Substitutions in a minibinder designed against gamma-glutamylcyclotransferase

The target was gamma-glutamylcyclotransferase from Acidimicrobiales.

Target sequence: MPPLFVYGTLMPGHLRWAVLEPHAVGWRPAAVEGRTYDSGRGWPAAVFAPGDDLVRGWAVDLDPDVADVVLAHLDEVEGVDAGLFRRVEVALLGGEPVVAYEWASATGDMVAIDAWDGTDEA

Starting binder sequence: SAKEIANRKYERLLKKYPGPEFKEVVEESERRADKFLSKLDLNMASEEFFENYAIAMREVAKIVKEVLRERGVKVPRSATSILTLKFVLSHI

Backbone model:
Amino acid sequence: MPPLFVYGTLMPGHLRWAVLEPHAVGWRPAAVEGRTYDSGRGWPAAVFAPGDDLVRGWAVDLDPDVADVVLAHLDEVEGVDAGLFRRVEVALLGGEPVVAYEWASATGDMVAIDAWDGTDEA
Amino acid sequence: SAKEIANRKYERLLKKYPGPEFKEVVEESERRADKFLSKLDLNMASEEFFENYAIAMREVAKIVKEVLRERGVKVPRSATSILTLKFVLSHI
């Protein structure tokens, strides 16, 4: 089971970390090539692509006994069926495969940012 | 669905630990979790959903761990995760 790469409100110390923490067996800082955008709605959206820009975040190792439930639920809350995010397999900078949620819609008027560092009230 | 997958894992867990001590942990944990969760708006269309879902996951995990400790029952960490997911997702 590849780690889950998170770069927004699911990161340690952020609003939704508590969704993952009971089910995580380890986590570490990580990065994937791509761009991070601020949605203007309190959450970021990343588009992964080869290049010079990085999406900075965390690789989270989920308990394999529940990882499938966690990912199935994240698919539901990230709007995968509605075409908002899609679940993809991408590589960390070191080549390690991870699962992540990529923005699958227009970026529109979203502003590109270096990293999600907004203050969430977790 | 996530709810269906969680329910299947929950049912397997109950079969794996069929003794009355674990059954009592499950029943008491569910009772406390349901009481807590009934106070939260867990409708996915709600503006508060993401905050409330995170709160629900954290607090139900605490409840499950507390009841296990109170009753002296030892189970793998994954059992705590399965119970937590089962109880939270049943309210969404």

All structures and outcomes described here were computed predictions of the interface, not laboratory measurements.

The first design carried Met44His, at a binder loop position where methionine lay against target Glu76 and Val77. Predicted affinity was essentially unchanged, and the starting sequence remained the current lead. Histidine only grazed target Val77, which suggested that the methionine's packing contributed little.

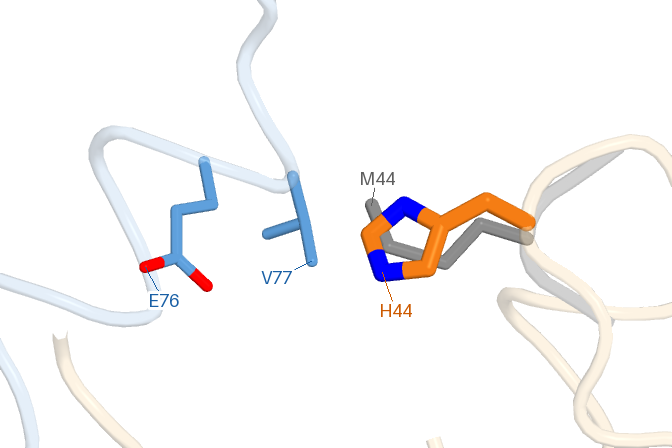
Met44His beside target Glu76 and Val77, with the old side chain in gray, the new one in orange and target residues in blue. Only one of the repeated predictions is pictured each time, with dashes for its possible hydrogen bonds; a bond that most other predictions lack is treated as absent in the text.

Ser81Phe replaced a serine in binder helix 4 that hydrogen-bonded to target His23 and the Pro22 backbone and touched Val66. This design was a far poorer predicted binder. No reliable binding pose emerged, probably because phenylalanine could neither supply those hydrogen bonds nor fit in the serine's space.

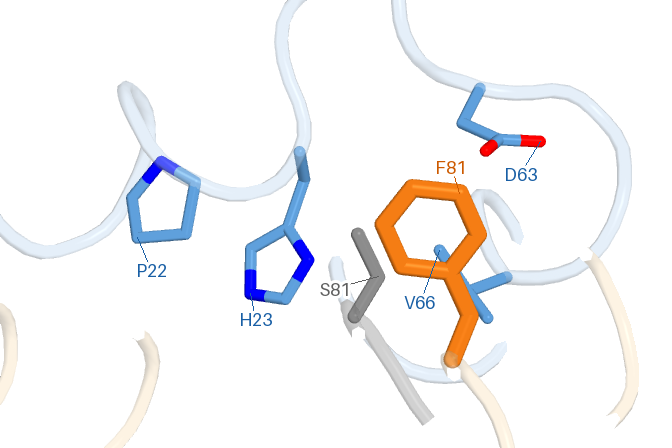
Ser81Phe with target Pro22, His23, Asp63 and Val66.

In binder helix 1, Lys9Arg altered a lysine that formed a salt bridge with target Asp68, hydrogen-bonded to the Asp65 backbone and lay against Asp65 and Val69. Predicted binding was about as strong as before, and the substitution was not kept. Arginine preserved both polar interactions, apparently enough to stand in for lysine, while some contacts along binder helix 3 were rearranged.

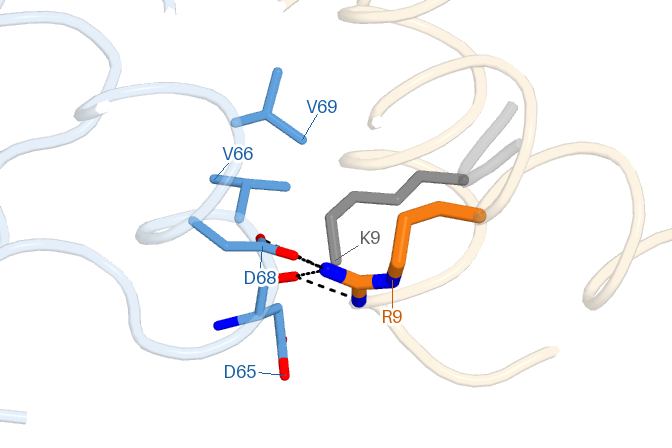
Lys9Arg with target Asp65, Val66, Asp68 and Val69.

Ala2Ile changed a residue at the start of binder helix 1 that sat against target Ala72 and His73 and hydrogen-bonded through its backbone to Glu76. The substitution was predicted to impair binding severely. The binder could not be placed with confidence, suggesting that a branched side chain was too bulky where the helices met.

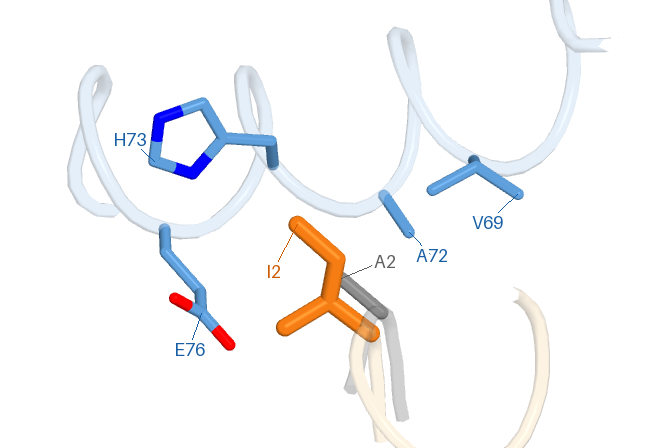
Ala2Ile with target Val69, Ala72, His73 and Glu76.

Met44Lys returned to the binder's loop methionine, which rested on target Glu76 and Val77. Predicted affinity was higher, and this design became the current lead. Lysine formed a salt bridge with target Glu76, and elsewhere binder Arg58 came into contact with target Ala18. The charge pair was the likely benefit, since the shorter, mostly neutral histidine had made no difference here.

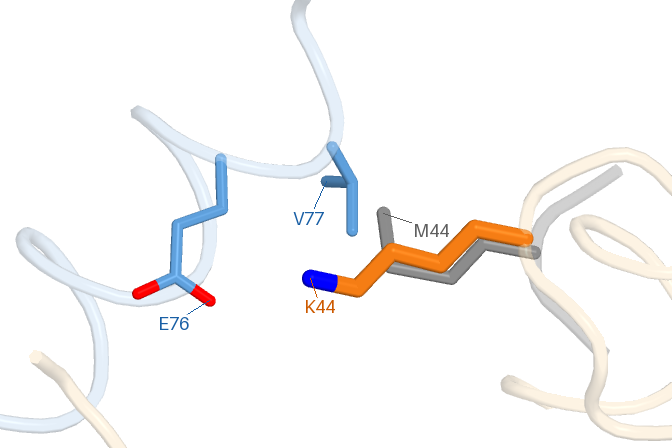
Met44Lys with target Glu76 and Val77.

On the Met44Lys background, Leu85Ile exchanged a leucine in binder helix 4 that nestled among target His23, Val66 and Val69. Predicted binding was much weaker. Isoleucine still reached target His23 and Val69 but lost Val66, and binder Thr84 gave up its packing against target His23 while binder Ser81 gained it. Branching nearer the backbone probably spoiled a fit that depended on shape as well as hydrophobicity.

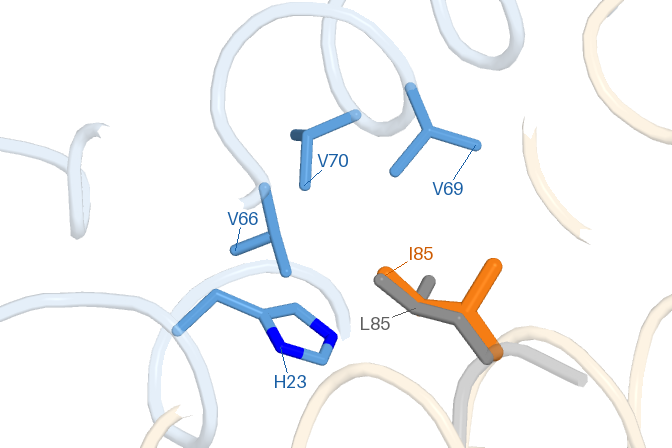
Leu85Ile with target His23, Val66, Val69 and Val70.

Ala6Lys lengthened a side chain in binder helix 1 that only brushed target Val69 in the current lead. The result was a much poorer predicted binder. Lysine lay more fully against target Val69, while binder Thr84 parted from target His23. These contacts did not readily explain so large an effect, although placing a charge against a nonpolar surface may have been costly.

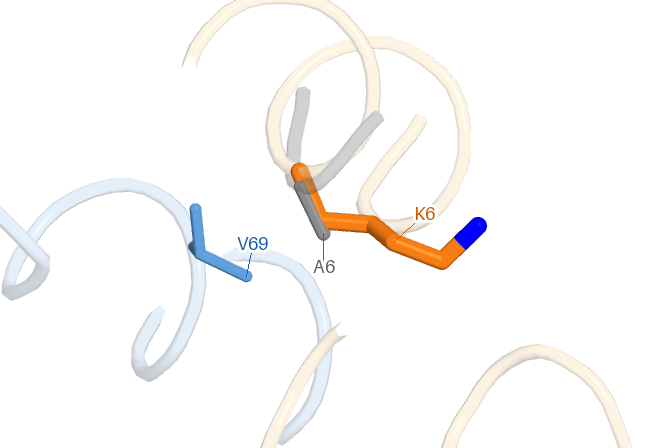
Ala6Lys with target Val69.

The next design, Ala2Leu, replaced the binder alanine that adjoined target Ala72 and His73 and made a backbone hydrogen bond to Glu76. Predicted affinity was far lower, and no dependable pose was obtained. Leucine and isoleucine branch differently yet fared alike, so size was the more likely problem.

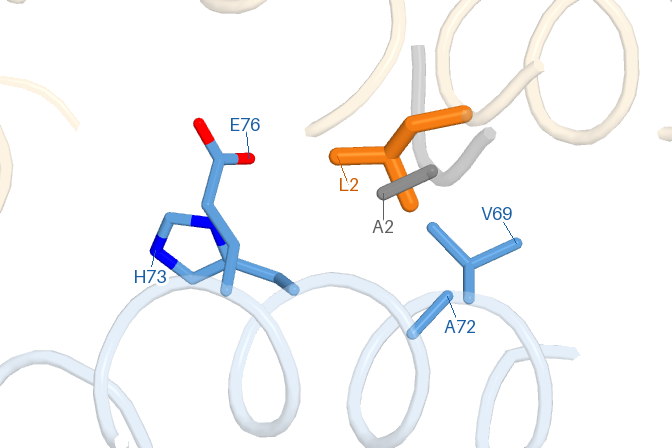
Ala2Leu with target Val69, Ala72, His73 and Glu76.

Ser78Leu acted on a serine in binder helix 4 that touched and hydrogen-bonded to target Asp65. It was predicted to impair binding greatly. Leucine met the aspartate without a hydrogen bond, and the pose shifted. Among other changes, binder Lys9 lost its bond to the target Asp65 backbone, and new contacts from binder helix 3 evidently did not compensate. A nonpolar group was probably a poor partner for the carboxylate.

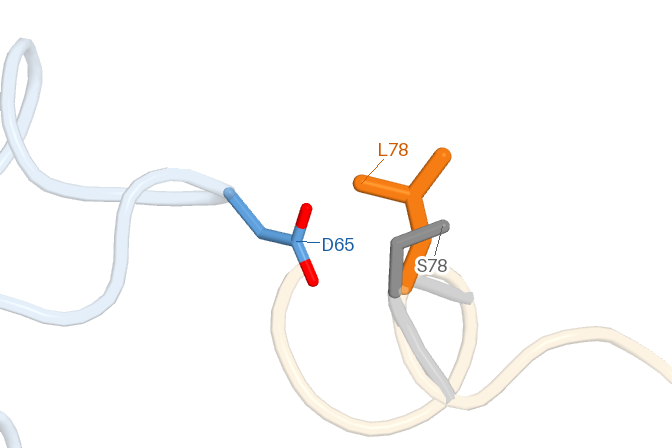
Ser78Leu with target Asp65, the old binder superimposed on the new pose.

With Lys9Tyr, an aromatic residue took the place of the binder lysine that engaged target Asp68, Val69 and the Asp65 backbone. Predicted binding was far weaker than for the current lead. In a shifted pose, tyrosine hydrogen-bonded to target Asp68 and touched Val69, but the salt bridge and backbone bond were gone. Given the tolerance for arginine, this pointed to a need for positive charge on a flexible side chain.

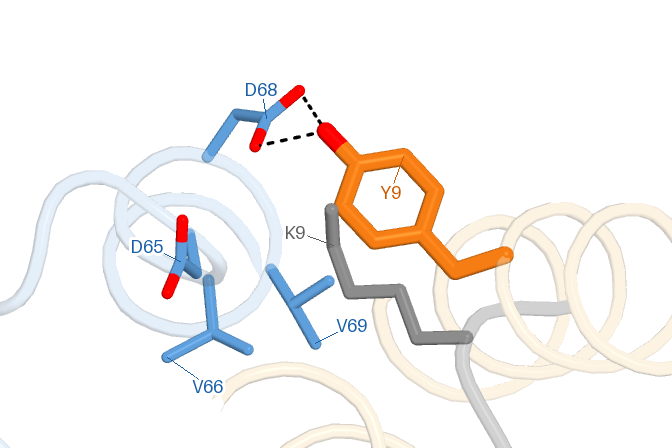
Lys9Tyr with target Asp65, Val66, Asp68 and Val69.

Ala2Ile was then evaluated in the presence of Met44Lys, where binder Ala2 still contacted target Ala72, His73 and Glu76. The design was a far poorer predicted binder. As on the starting sequence, its placement was uncertain, consistent with crowding that the loop substitution did not offset.

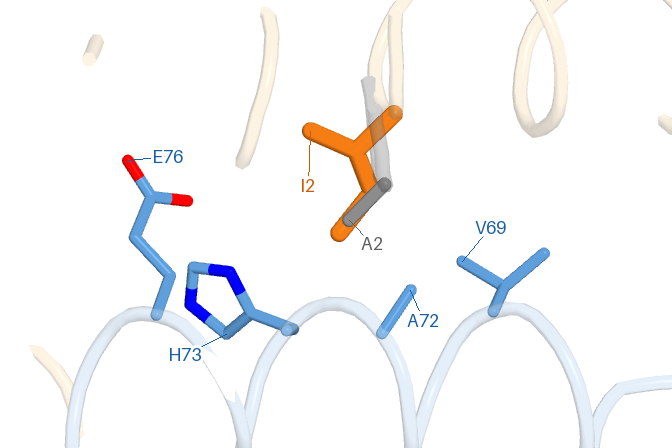
Ala2Ile beside target Val69, Ala72, His73 and Glu76.

Glu51Lys reversed the charge of a residue in binder helix 3 that leaned on target Leu15. The substitution was predicted to improve binding, making Met44Lys+Glu51Lys the current lead. Lysine touched the same leucine, so the contacts did not explain the gain. Longer-range attraction to a target that is acidic overall was one possibility.

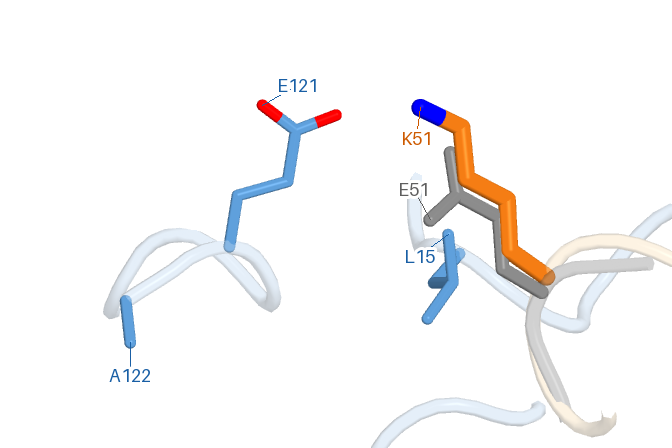
Glu51Lys with target Leu15, Glu121 and Ala122.

Lys9Tyr was next applied to this lead, in which binder Lys9 retained its interactions with target Asp65, Asp68 and Val69. Predicted affinity was much lower, and this time no trustworthy pose was found. Loss of the salt bridge to target Asp68 was again a plausible cause.

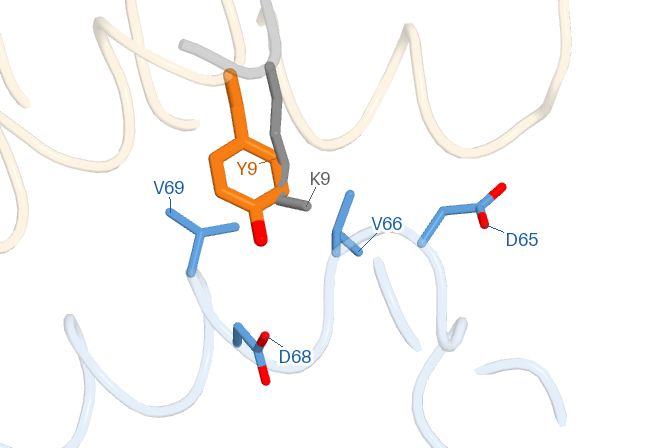
Lys9Tyr beside target Asp65, Val66, Asp68 and Val69.

Arg58Val shortened a side chain in binder helix 3 that rested against target Ala18. Predicted binding became much weaker, with no well-defined pose. The arginine's modest contact did not account for this, but the loss of positive charge or valine's low helix propensity may have contributed.

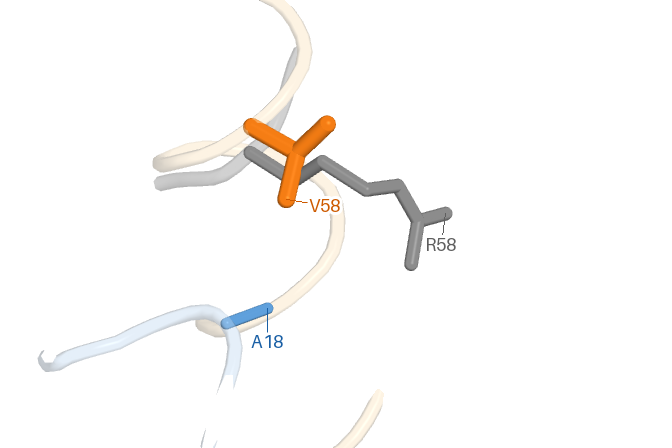
Arg58Val with target Ala18.

Also in binder helix 3, Tyr53Glu replaced a tyrosine that, in the current lead, hydrogen-bonded to target Arg16 and lay against Arg16, Val19, His73 and Val77. This design was a better predicted binder and became the current lead. Glutamate formed a salt bridge with target Arg16, hydrogen-bonded to His73 and still touched Val19, while binder Phe50 picked up contact with target Val77. Complementary polar interactions apparently outweighed the lost aromatic packing.

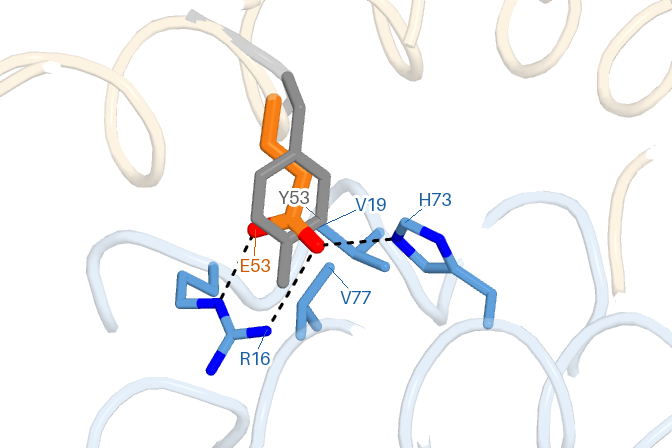
Tyr53Glu with target Arg16, Val19, His73 and Val77.

Phe50Arg changed the ring in binder helix 3 that spanned target Arg16 and Val77. Predicted affinity stayed about level, and the current lead was retained. Arginine kept contact with target Arg16 but not Val77, implying that the aromatic ring was not essential.

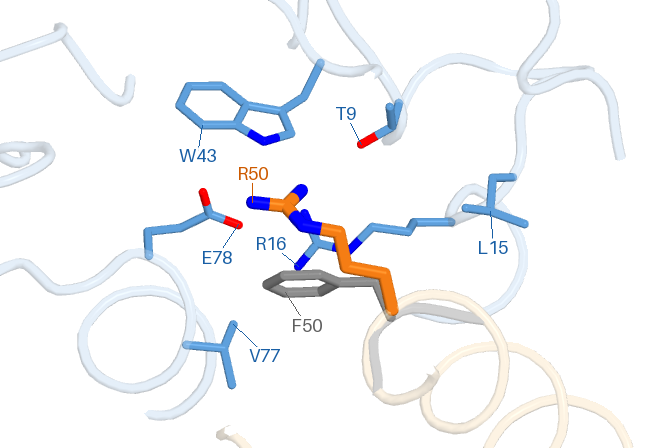
Phe50Arg with nearby target residues, including Leu15, Arg16, Val77 and Glu78.

The best design overall was Met44Lys+Glu51Lys+Tyr53Glu. Its predicted binding was far stronger than that of the starting sequence, and its interface was modelled with confidence.

Final binder sequence: SAKEIANRKYERLLKKYPGPEFKEVVEESERRADKFLSKLDLNKASEEFFKNEAIAMREVAKIVKEVLRERGVKVPRSATSILTLKFVLSHI

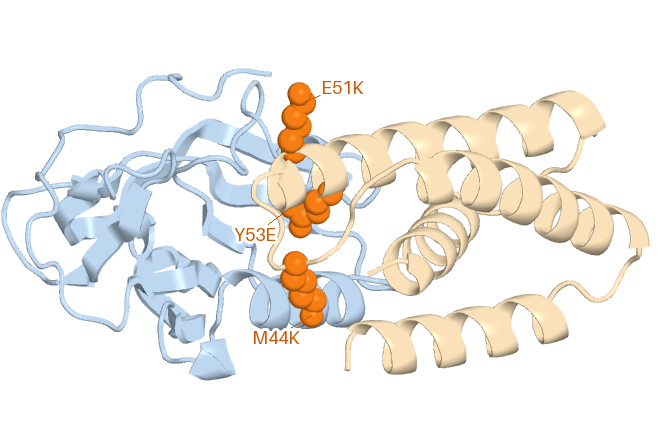
The final complex, with the target in pale blue, the binder in pale orange and the side chains that differ from the start as orange spheres.

Taken together, the predictions favored a binder that matched the target's charges locally: lysine or arginine at position 9 for target Asp68, lysine at 44 for target Glu76, and glutamate at 53 for target Arg16 and His73. They also preferred lysine to glutamate at binder position 51 and arginine to valine at 58, for less evident reasons. Close packing was best served by alanine at binder positions 2 and 6, facing the target helix that bears Val69, Ala72 and His73, and by leucine at 85, against target His23, Val66 and Val69. Small hydrogen-bonding serines were favored at binder position 78, for target Asp65, and at 81, for target Pro22 and His23. Binder position 50 accepted either phenylalanine or arginine. The binder changes to avoid, by these predictions, were added bulk at 2, lysine at 6, large nonpolar residues at 78 or 81, tyrosine at 9, and the β-branched replacements at 58 and 85.